Researcher: The target is a bacterial guanylate cyclase domain-containing protein.

Target sequence: MLTKEQDKEIRLIVNNSLNKAERHWSNGGILLAKSEGISMESFNKSLDSEPSKIPGHSIVQDEETVIDEFVAFVADMRNSTQHLMCELSSKRAKASRLQRVYYETSALLPAIAKTVNFEGGNVTEYLGDGILALFRFNPNNPSESIYAAHDAAINVIGDTRNIVNEILRERYLLPDIDIGVGLAHSKTLVTLVGLEGEKHPKAFGECIFRATKLSGGKNEILADENVKNK

Starting minibinder sequence: SERSPEEIFFKRAFIAALFEAVEASPEALARLIIALEELKEEGVKPSSPNIFEKMVEMYARVLGISEEEAREKVSRYR

Computed backbone of the complex, before any changes:
Amino acid sequence: MLTKEQDKEIRLIVNNSLNKAERHWSNGGILLAKSEGISMESFNKSLDSEPSKIPGHSIVQDEETVIDEFVAFVADMRNSTQHLMCELSSKRAKASRLQRVYYETSALLPAIAKTVNFEGGNVTEYLGDGILALFRFNPNNPSESIYAAHDAAINVIGDTRNIVNEILRERYLLPDIDIGVGLAHSKTLVTLVGLEGEKHPKAFGECIFRATKLSGGKNEILADENVKNK
Amino acid sequence: SERSPEEIFFKRAFIAALFEAVEASPEALARLIIALEELKEEGVKPSSPNIFEKMVEMYARVLGISEEEAREKVSRYR
Repeated sequence: MLTKEQDKEIRLIVNNSLNKAERHWSNGGILLAKSEGISMESFNKSLDSEPSKIPGHSIVQDEETVIDEFVAFVADMRNSTQHLMCELSSKRAKASRLQRVYYETSALLPAIAKTVNFEGGNVTEYLGDGILALFRFNPNNPSESIYAAHDAAINVIGDTRNIVNEILRERYLLPDIDIGVGLAHSKTLVTLVGLEGEKHPKAFGECIFRATKLSGGKNEILADENVKNK
Repeated sequence: SERSPEEIFFKRAFIAALFEAVEASPEALARLIIALEELKEEGVKPSSPNIFEKMVEMYARVLGISEEEAREKVSRYR
């Protein structure tokens, strides 16, 4: 459960994000190209141009390749693909559908990110309408590592989802969104990837792929056997 | 069902393009709307085997960037 302070912090973040999203959209995508608005590229650029958000790996050297263990946490919105691909008859109806997805995503991503941070996880990738976060797994205290990721997931599908849905309903009369969370644990490879001069830290492991596949529940937390058995 | 790797990739890449287009210009957002329509008219589905290359082409056209830049951006969602 979120604390009263955490609830207030999430409400503030969601409303601020939606205020920015409304300004961007009201300009008709005429965004102030010079604006430092919040966007998917801005989110990921921040992750790429700061010290690494991969837990325990704030600095990754150019030739460094490290094996570590994480609980991967993947959350995404249910039915977003169906909403994007539905047959619509006018240009205005299509733009309205995209605006809805834009606002829903703009509210959800920062809310999930903050909820994950409260339990000691870090977002490492923003993925359209979803998030990949990592929780460092401590082999000397496996239960604590798993509980942190699971508590974040409970809060995401519970209190955090309720806050997001309340705000979206109040501002836009939108129906509730549903969220799936997948959890998985494995060894991972941490290394730099990308073009020379544009490299960034990235984690690779089966837990990321499995957590992605497990994120398809409807307000459910699904976990792989490595998580369940601990 | 909708949980194939190709379908997950598609929704991630497309929604990310939406954010970039909204930030860039009304012309980019209009090009994105048209590009989605063209994909549907061509019968391209999220599960199509060439969906990665289709998204690279879409990013380049919508955002007005090189194919190499588009490929780097789109690869993030695979």

Modeller: All structures and binding effects here are computed estimates that experiments would have to confirm.

Researcher: In the binder, Phe19 rests against target Ser39, Met40, Tyr102 and Thr105, and Ile33 against target Ala95 and Leu98. What's the binding outcome of p.Phe19His/p.Ile33Tyr?

Modeller: A predicted improvement, making this the best design so far. His19 leaves target Ser39 and Met40, reaches Ser106 and hydrogen-bonds to Thr105, while binder Tyr33 keeps the Leu98 contact. A polar ring may suit those hydroxyl groups, though either edit could be responsible.

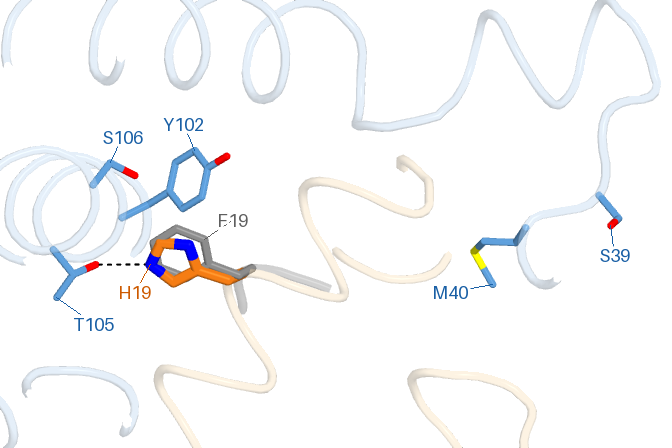
The p.Phe19His site, with the old side chain gray, the new one orange and target residues, including Tyr102, Thr105 and Ser106, blue. Each close-up shows one of several predicted models, with close polar atoms joined by dashes; the text follows the consensus of the predictions, so the two can differ.

Researcher: In binder helix 1, Glu7 grazes target Thr81, while Arg12 contacts target Leu127 and forms a salt bridge with Asp76. How would a version differing only by p.Glu7Gln/p.Arg12Lys compare?

Modeller: Its predicted affinity is lower, so it is set aside. Lys12 keeps both partners and adds a salt bridge to target Asp129, and Gln7 still grazes Thr81. These contacts don't explain the decline.

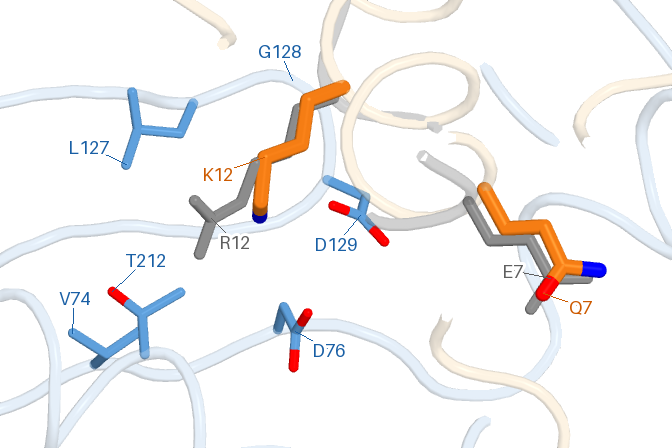
The p.Glu7Gln/p.Arg12Lys edits with target Asp76, Leu127, Asp129 and Thr212.

Researcher: Binder loop residue Ser25 skims target Gly28 and Gly29, and Leu29 in helix 2 leans on target Trp25. Does p.Ser25Gln/p.Leu29Trp compromise binding relative to the best design so far?

Modeller: Yes, severely, in the prediction. The new tryptophan still meets target Trp25, but binder Tyr33 loses target Leu98. The added bulk may displace helix 2.

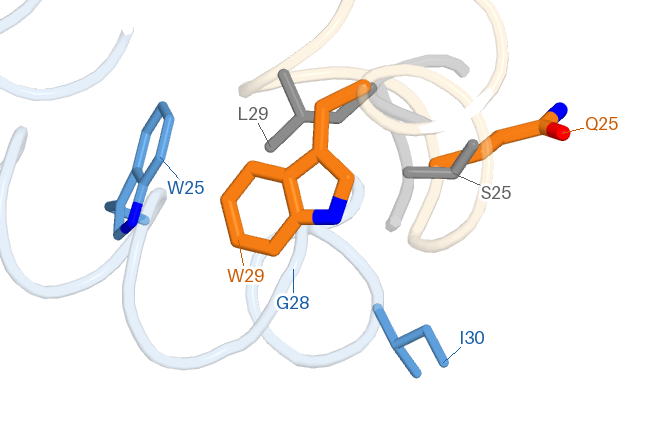
The p.Ser25Gln/p.Leu29Trp edits beside target Trp25, Gly28 and Ile30.

Researcher: Binder Phe14 lies against target Leu84 and Leu98, whereas Glu37 has no lasting partner. What comes of p.Phe14His/p.Glu37Phe?

Modeller: A large reduction in predicted binding, with no reliable placement of the binder. Histidine may be too polar for the two leucines, though its effect can't be separated from that of Phe37.

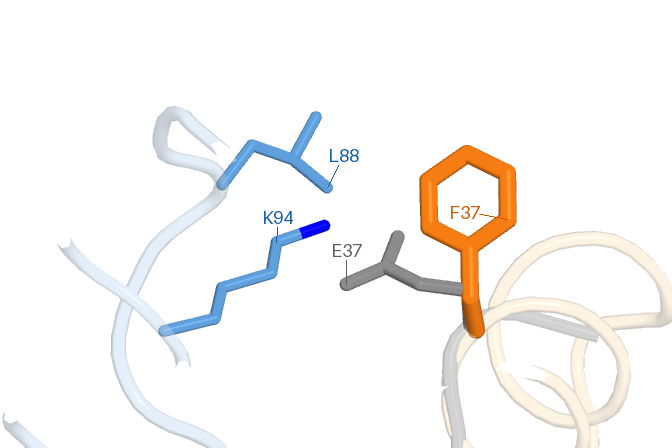
The p.Glu37Phe edit overlaid on the earlier pose, near target Leu88 and Lys94.

Researcher: Binder Val22 contacts target His24, Trp25 and Tyr102, with a backbone hydrogen bond to Gly29. Binder Ala24 brushes target Gly29 and Ile30, Leu32 brushes target Leu98, and Glu37 remains free. How would affinity compare with p.Val22Gln/p.Ala24Tyr/p.Leu32Pro/p.Glu37Trp?

Modeller: It is expected to be far lower, and the bound arrangement is uncertain. Proline could disrupt helix 2, and glutamine may fit poorly among the aromatic rings around Val22.

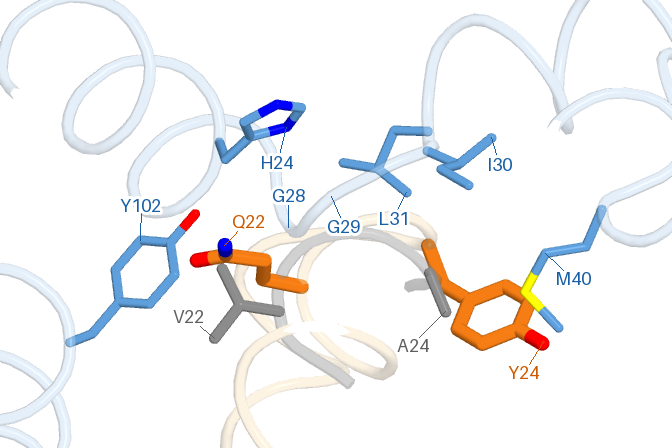
The p.Val22Gln/p.Ala24Tyr edits overlaid on the earlier pose, with target His24, Gly29, Ile30 and Tyr102.

Researcher: Binder Phe10 touches target Thr81 and Met85, and Leu18 sits against target Leu98, Val101 and Tyr102. Does p.Phe10Gln/p.Leu18Tyr weaken binding?

Modeller: Yes, the computed loss is large. No dependable complex emerges, but glutamine plausibly gives up nonpolar contact, while tyrosine may crowd a space that fits leucine.

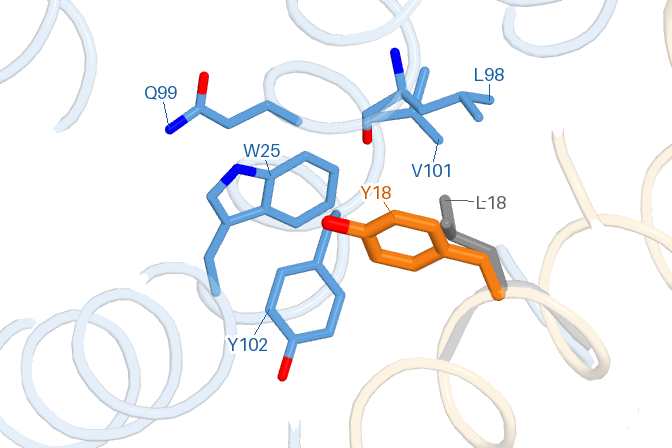
The p.Leu18Tyr edit superimposed on the earlier pose, among target Leu98, Val101 and Tyr102.

Researcher: Binder Ala16 just reaches target Gly128, and Glu20 and Glu37 lack steady partners. Binder Lys40 touches target Met85, close to the similarly positive Arg97. What's the outcome of p.Ala16Ser/p.Glu20Arg/p.Glu37Ser/p.Lys40Glu?

Modeller: Predicted binding improves, and all four edits carry forward. Glu40 forms salt bridges with target Lys94 and Arg97, Ser16 hydrogen-bonds to the target's Gly128 backbone, and Ser37 meets Lys94. Arg20 has no steady partner here. Turning repulsion into attraction at position 40 probably helps, though that edit isn't isolated.

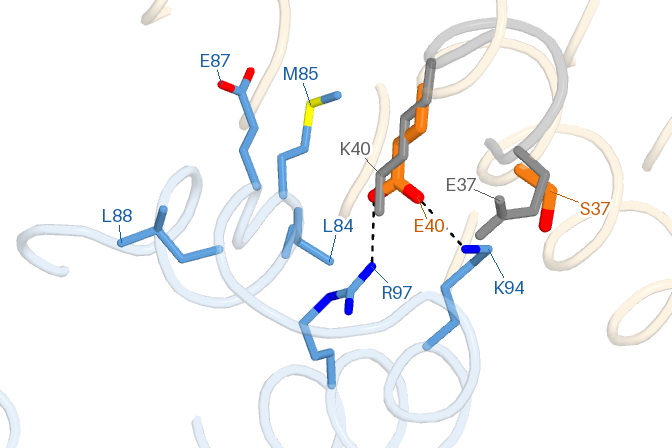
The p.Glu37Ser/p.Lys40Glu edits with target Met85, Lys94 and Arg97.

Researcher: Binder Ile15 nestles among target Leu84, Val101, Thr105, Gly128 and Asp129, while Lys45, in a binder loop, makes no regular contact. Imagine adding p.Ile15Asn/p.Lys45Glu. How would affinity compare?

Modeller: It is modelled as far lower. Asn15 retains only Gly128 and Asp129, and Glu45 stays unengaged. A polar amide probably can't replace isoleucine against the nonpolar side of this pocket.

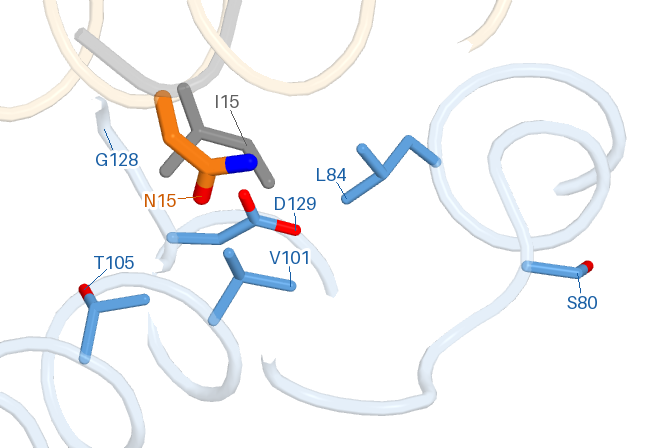
The p.Ile15Asn edit among target Leu84, Val101, Thr105, Gly128 and Asp129.

Researcher: Binder Lys11 forms salt bridges with target Asp76 and Asp129, although target Arg78 is nearby. Does p.Lys11Leu/p.Lys45His, which also alters that free loop position, compromise binding?

Modeller: Yes, predicted binding weakens. Leu11 touches target Ser80 and His45 finds no partner. Losing the lysine's salt bridges is the likely cost, even though binder Arg3 picks up Asp129.

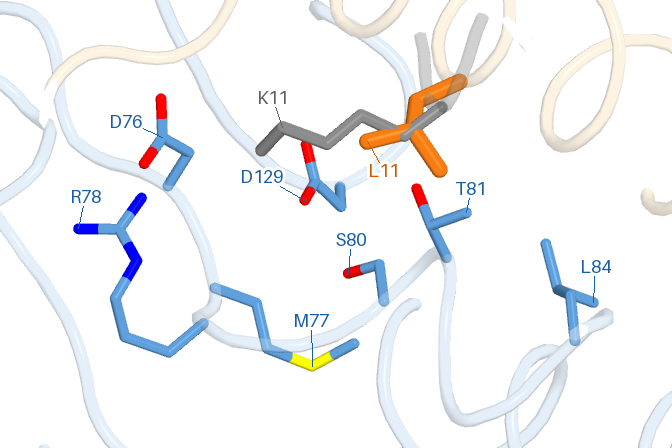
The p.Lys11Leu edit near target Asp76, Arg78, Ser80 and Asp129.

Researcher: Arg3, in the binder's opening loop, also pairs with target Asp76 near Arg78, and hydrogen-bonds to target Ser215. What happens when it changes together with Lys11, in p.Arg3His/p.Lys11Asn?

Modeller: Computed binding drops sharply, and the binder's position is unresolved. Removing both positive charges probably leaves the target's aspartates poorly matched.

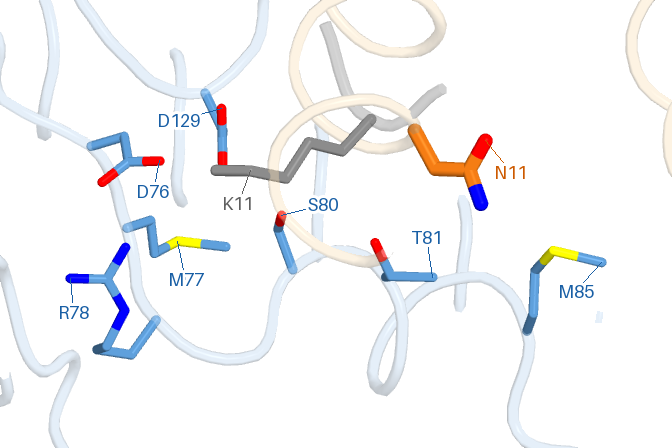
The p.Lys11Asn edit overlaid on the earlier pose, beside target Asp76, Arg78 and Asp129.

Researcher: Binder Leu18 contacts target Leu98, Val101 and Tyr102. In helix 2, Pro26 meets target Gly28, Tyr33 meets target Lys94, Ala95 and Leu98, and Glu41 is unengaged. How would a candidate with p.Leu18Glu/p.Pro26Glu/p.Tyr33Ile/p.Glu41Tyr compare?

Modeller: Its predicted affinity is much lower, with no trustworthy structure to inspect. Burying a charge at position 18 is a plausible cause, but the other edits may contribute.

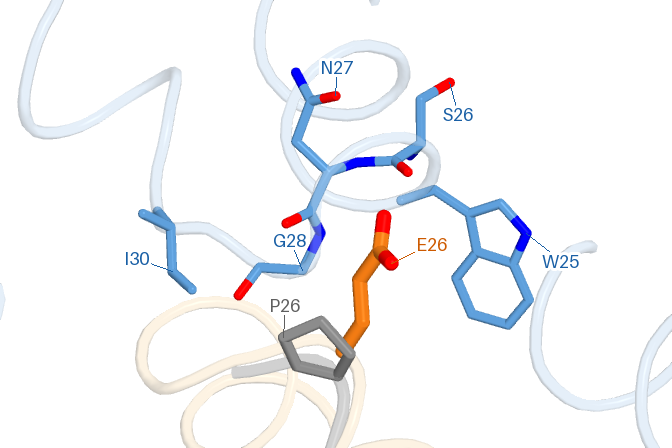
The p.Pro26Glu edit superimposed on the earlier pose, near target Trp25, Asn27 and Gly28.

Researcher: Binder His19 contacts target Tyr102, Thr105 and Ser106, and Glu40 pairs with target Lys94 and Arg97. Does p.His19Asn/p.Glu40His impair binding?

Modeller: Yes, greatly, according to the prediction. Asn19 keeps only Tyr102, losing the Thr105 hydrogen bond, and His40 merely skims target Cys86 and Glu87. Both the shorter reach at 19 and the missing negative charge at 40 could matter.

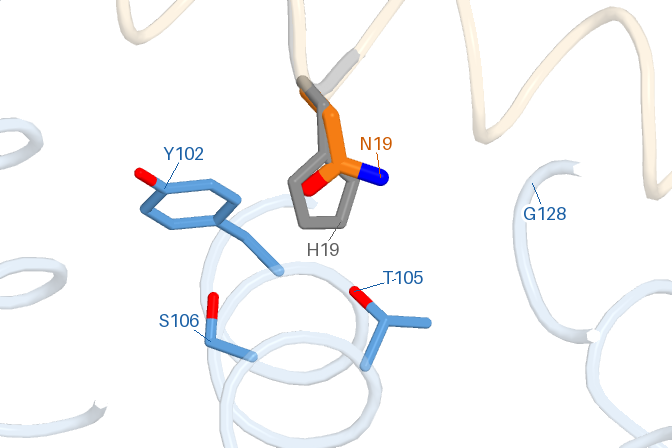
The p.His19Asn edit with target Tyr102, Thr105 and Ser106.

Researcher: Binder Arg3 engages target Asp76 and Ser215, and Ile15 fills the pocket by target Leu84. Binder Glu23 touches target His24 and hydrogen-bonds to Tyr102, while binder Leu36 meets target Met85, Lys94 and Leu98. What's the outcome of p.Arg3Thr/p.Ile15Phe/p.Glu23Thr/p.Leu36Tyr?

Modeller: A large predicted reduction. The threonines lose the salt bridge and hydrogen bonds, Phe15 trades target Leu84 for Ser80, and Tyr36 shifts onto Leu84. Lost polar links and oversized rings may share the blame.

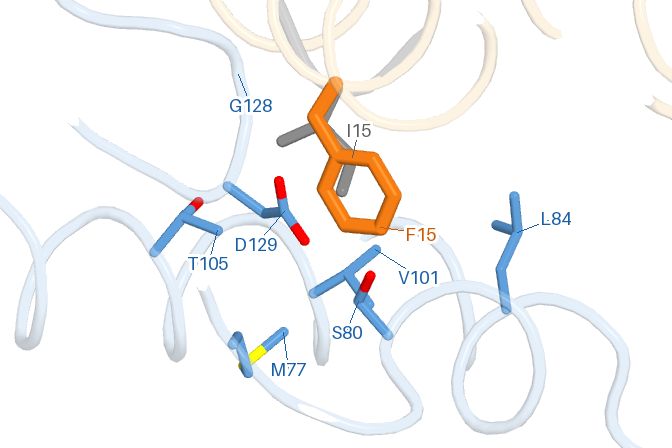
The p.Ile15Phe edit among target Ser80, Leu84, Val101 and Thr105.

Researcher: Neither Phe9 in binder helix 1 nor Glu41 in helix 2 contacts the target consistently. How would a version differing only by p.Phe9Leu/p.Glu41Arg compare?

Modeller: Its predicted affinity is much higher, and it becomes the best design so far. Neither new residue has a steady target partner. Elsewhere, binder Arg3 gains target Gly216 and binder Pro46 regains target Thr81, but such small shifts don't explain so large a gain.

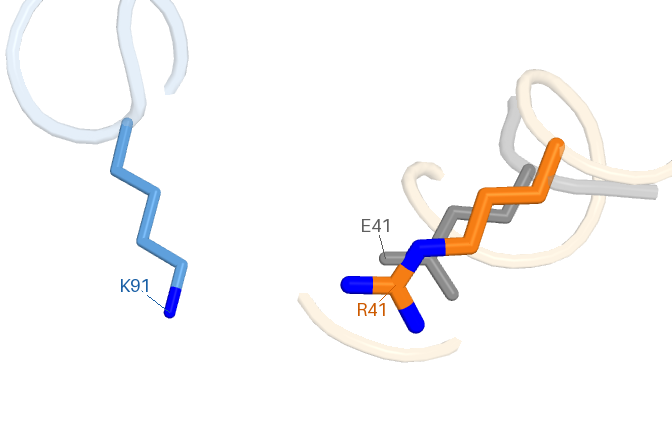
The p.Glu41Arg edit with target Lys91.

Researcher: Binder Ile15 still occupies its pocket by target Leu84, Val101 and Thr105, and Val22 rests on target His24, Trp25 and Tyr102. Does p.Ile15Leu/p.Val22Ala compromise binding?

Modeller: Yes, modelled binding is weaker. Leu15 loses Leu84 and Thr105, while Ala22 loses Trp25 and meets His24 through a backbone hydrogen bond. Different branching at 15 and a smaller side chain at 22 probably loosen the fit.

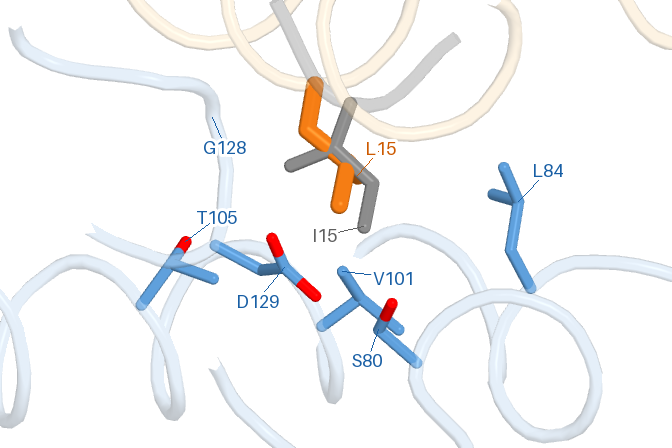
The p.Ile15Leu edit beside target Leu84, Val101 and Thr105.

Researcher: With binder Ile15 in that same pocket, and Glu40 against target Met85, Lys94 and Arg97, what's the outcome of p.Ile15Val/p.Glu40Lys?

Modeller: A reduction in predicted binding. Val15 no longer reaches target Leu84, and Lys40 forfeits both salt bridges, only grazing target Met85 and Leu88. Either loss could account for it.

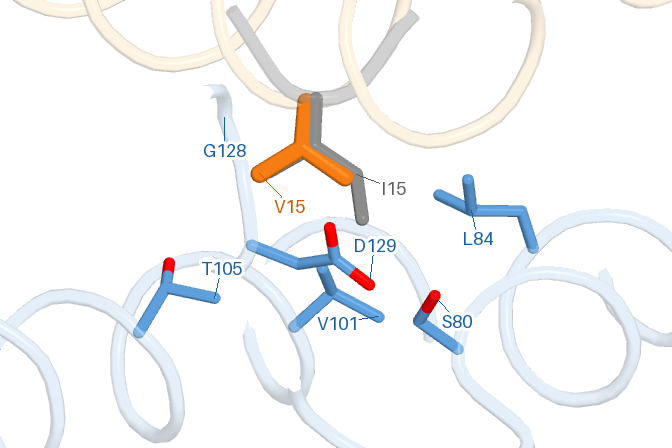
The p.Ile15Val edit with target Leu84, Val101, Thr105 and Asp129.

Researcher: Which design comes out best overall?

Modeller: The one carrying p.Phe9Leu/p.Ala16Ser/p.Phe19His/p.Glu20Arg/p.Ile33Tyr/p.Glu37Ser/p.Lys40Glu/p.Glu41Arg. It is predicted to bind far better than the starting design, with a confidently modelled interface.

Its sequence is: SERSPEEILFKRAFISALHRAVEASPEALARLYIALSELEREGVKPSSPNIFEKMVEMYARVLGISEEEAREKVSRYR

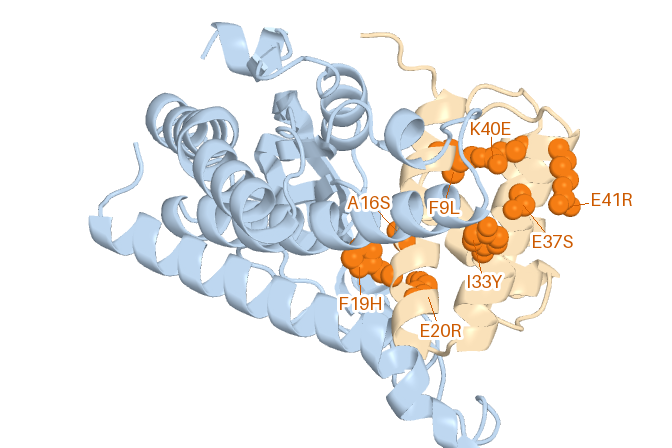
The final complex, with the target pale blue, the binder pale orange and side chains that differ from the start as orange spheres.

Researcher: What does this target want from a binder?

Modeller: The predictions favor a nonpolar face on helix 1, where binder Phe10, Phe14, Ile15, Leu18 and Val22 cover target Leu84, Met85, Leu98, Val101, Tyr102 and Trp25. Shape seems to matter at position 15: asparagine, phenylalanine, leucine and valine all lose target Leu84 and fare worse, although each comes with other edits. Binder Leu29, Tyr33 and Leu36 extend this face along helix 2.

Around that core, the predictions favor complementary charges: positive binder Arg3 and Lys11 by the target's Asp76 and Asp129 patch, and negative binder Glu40 by target Lys94 and Arg97. Hydrogen bonds from binder Ser16 to target Gly128, and from binder His19 to target Thr105, also accompany gains.

They disfavor polar or bulkier replacements in the helix 1 core at positions 14, 15 and 18, proline in the middle of helix 2, and removal of those charge pairs, though all of this is inferred from combined edits. Positions without steady target contact deserve attention too, since binder Leu9 and Arg41 together bring a large predicted gain.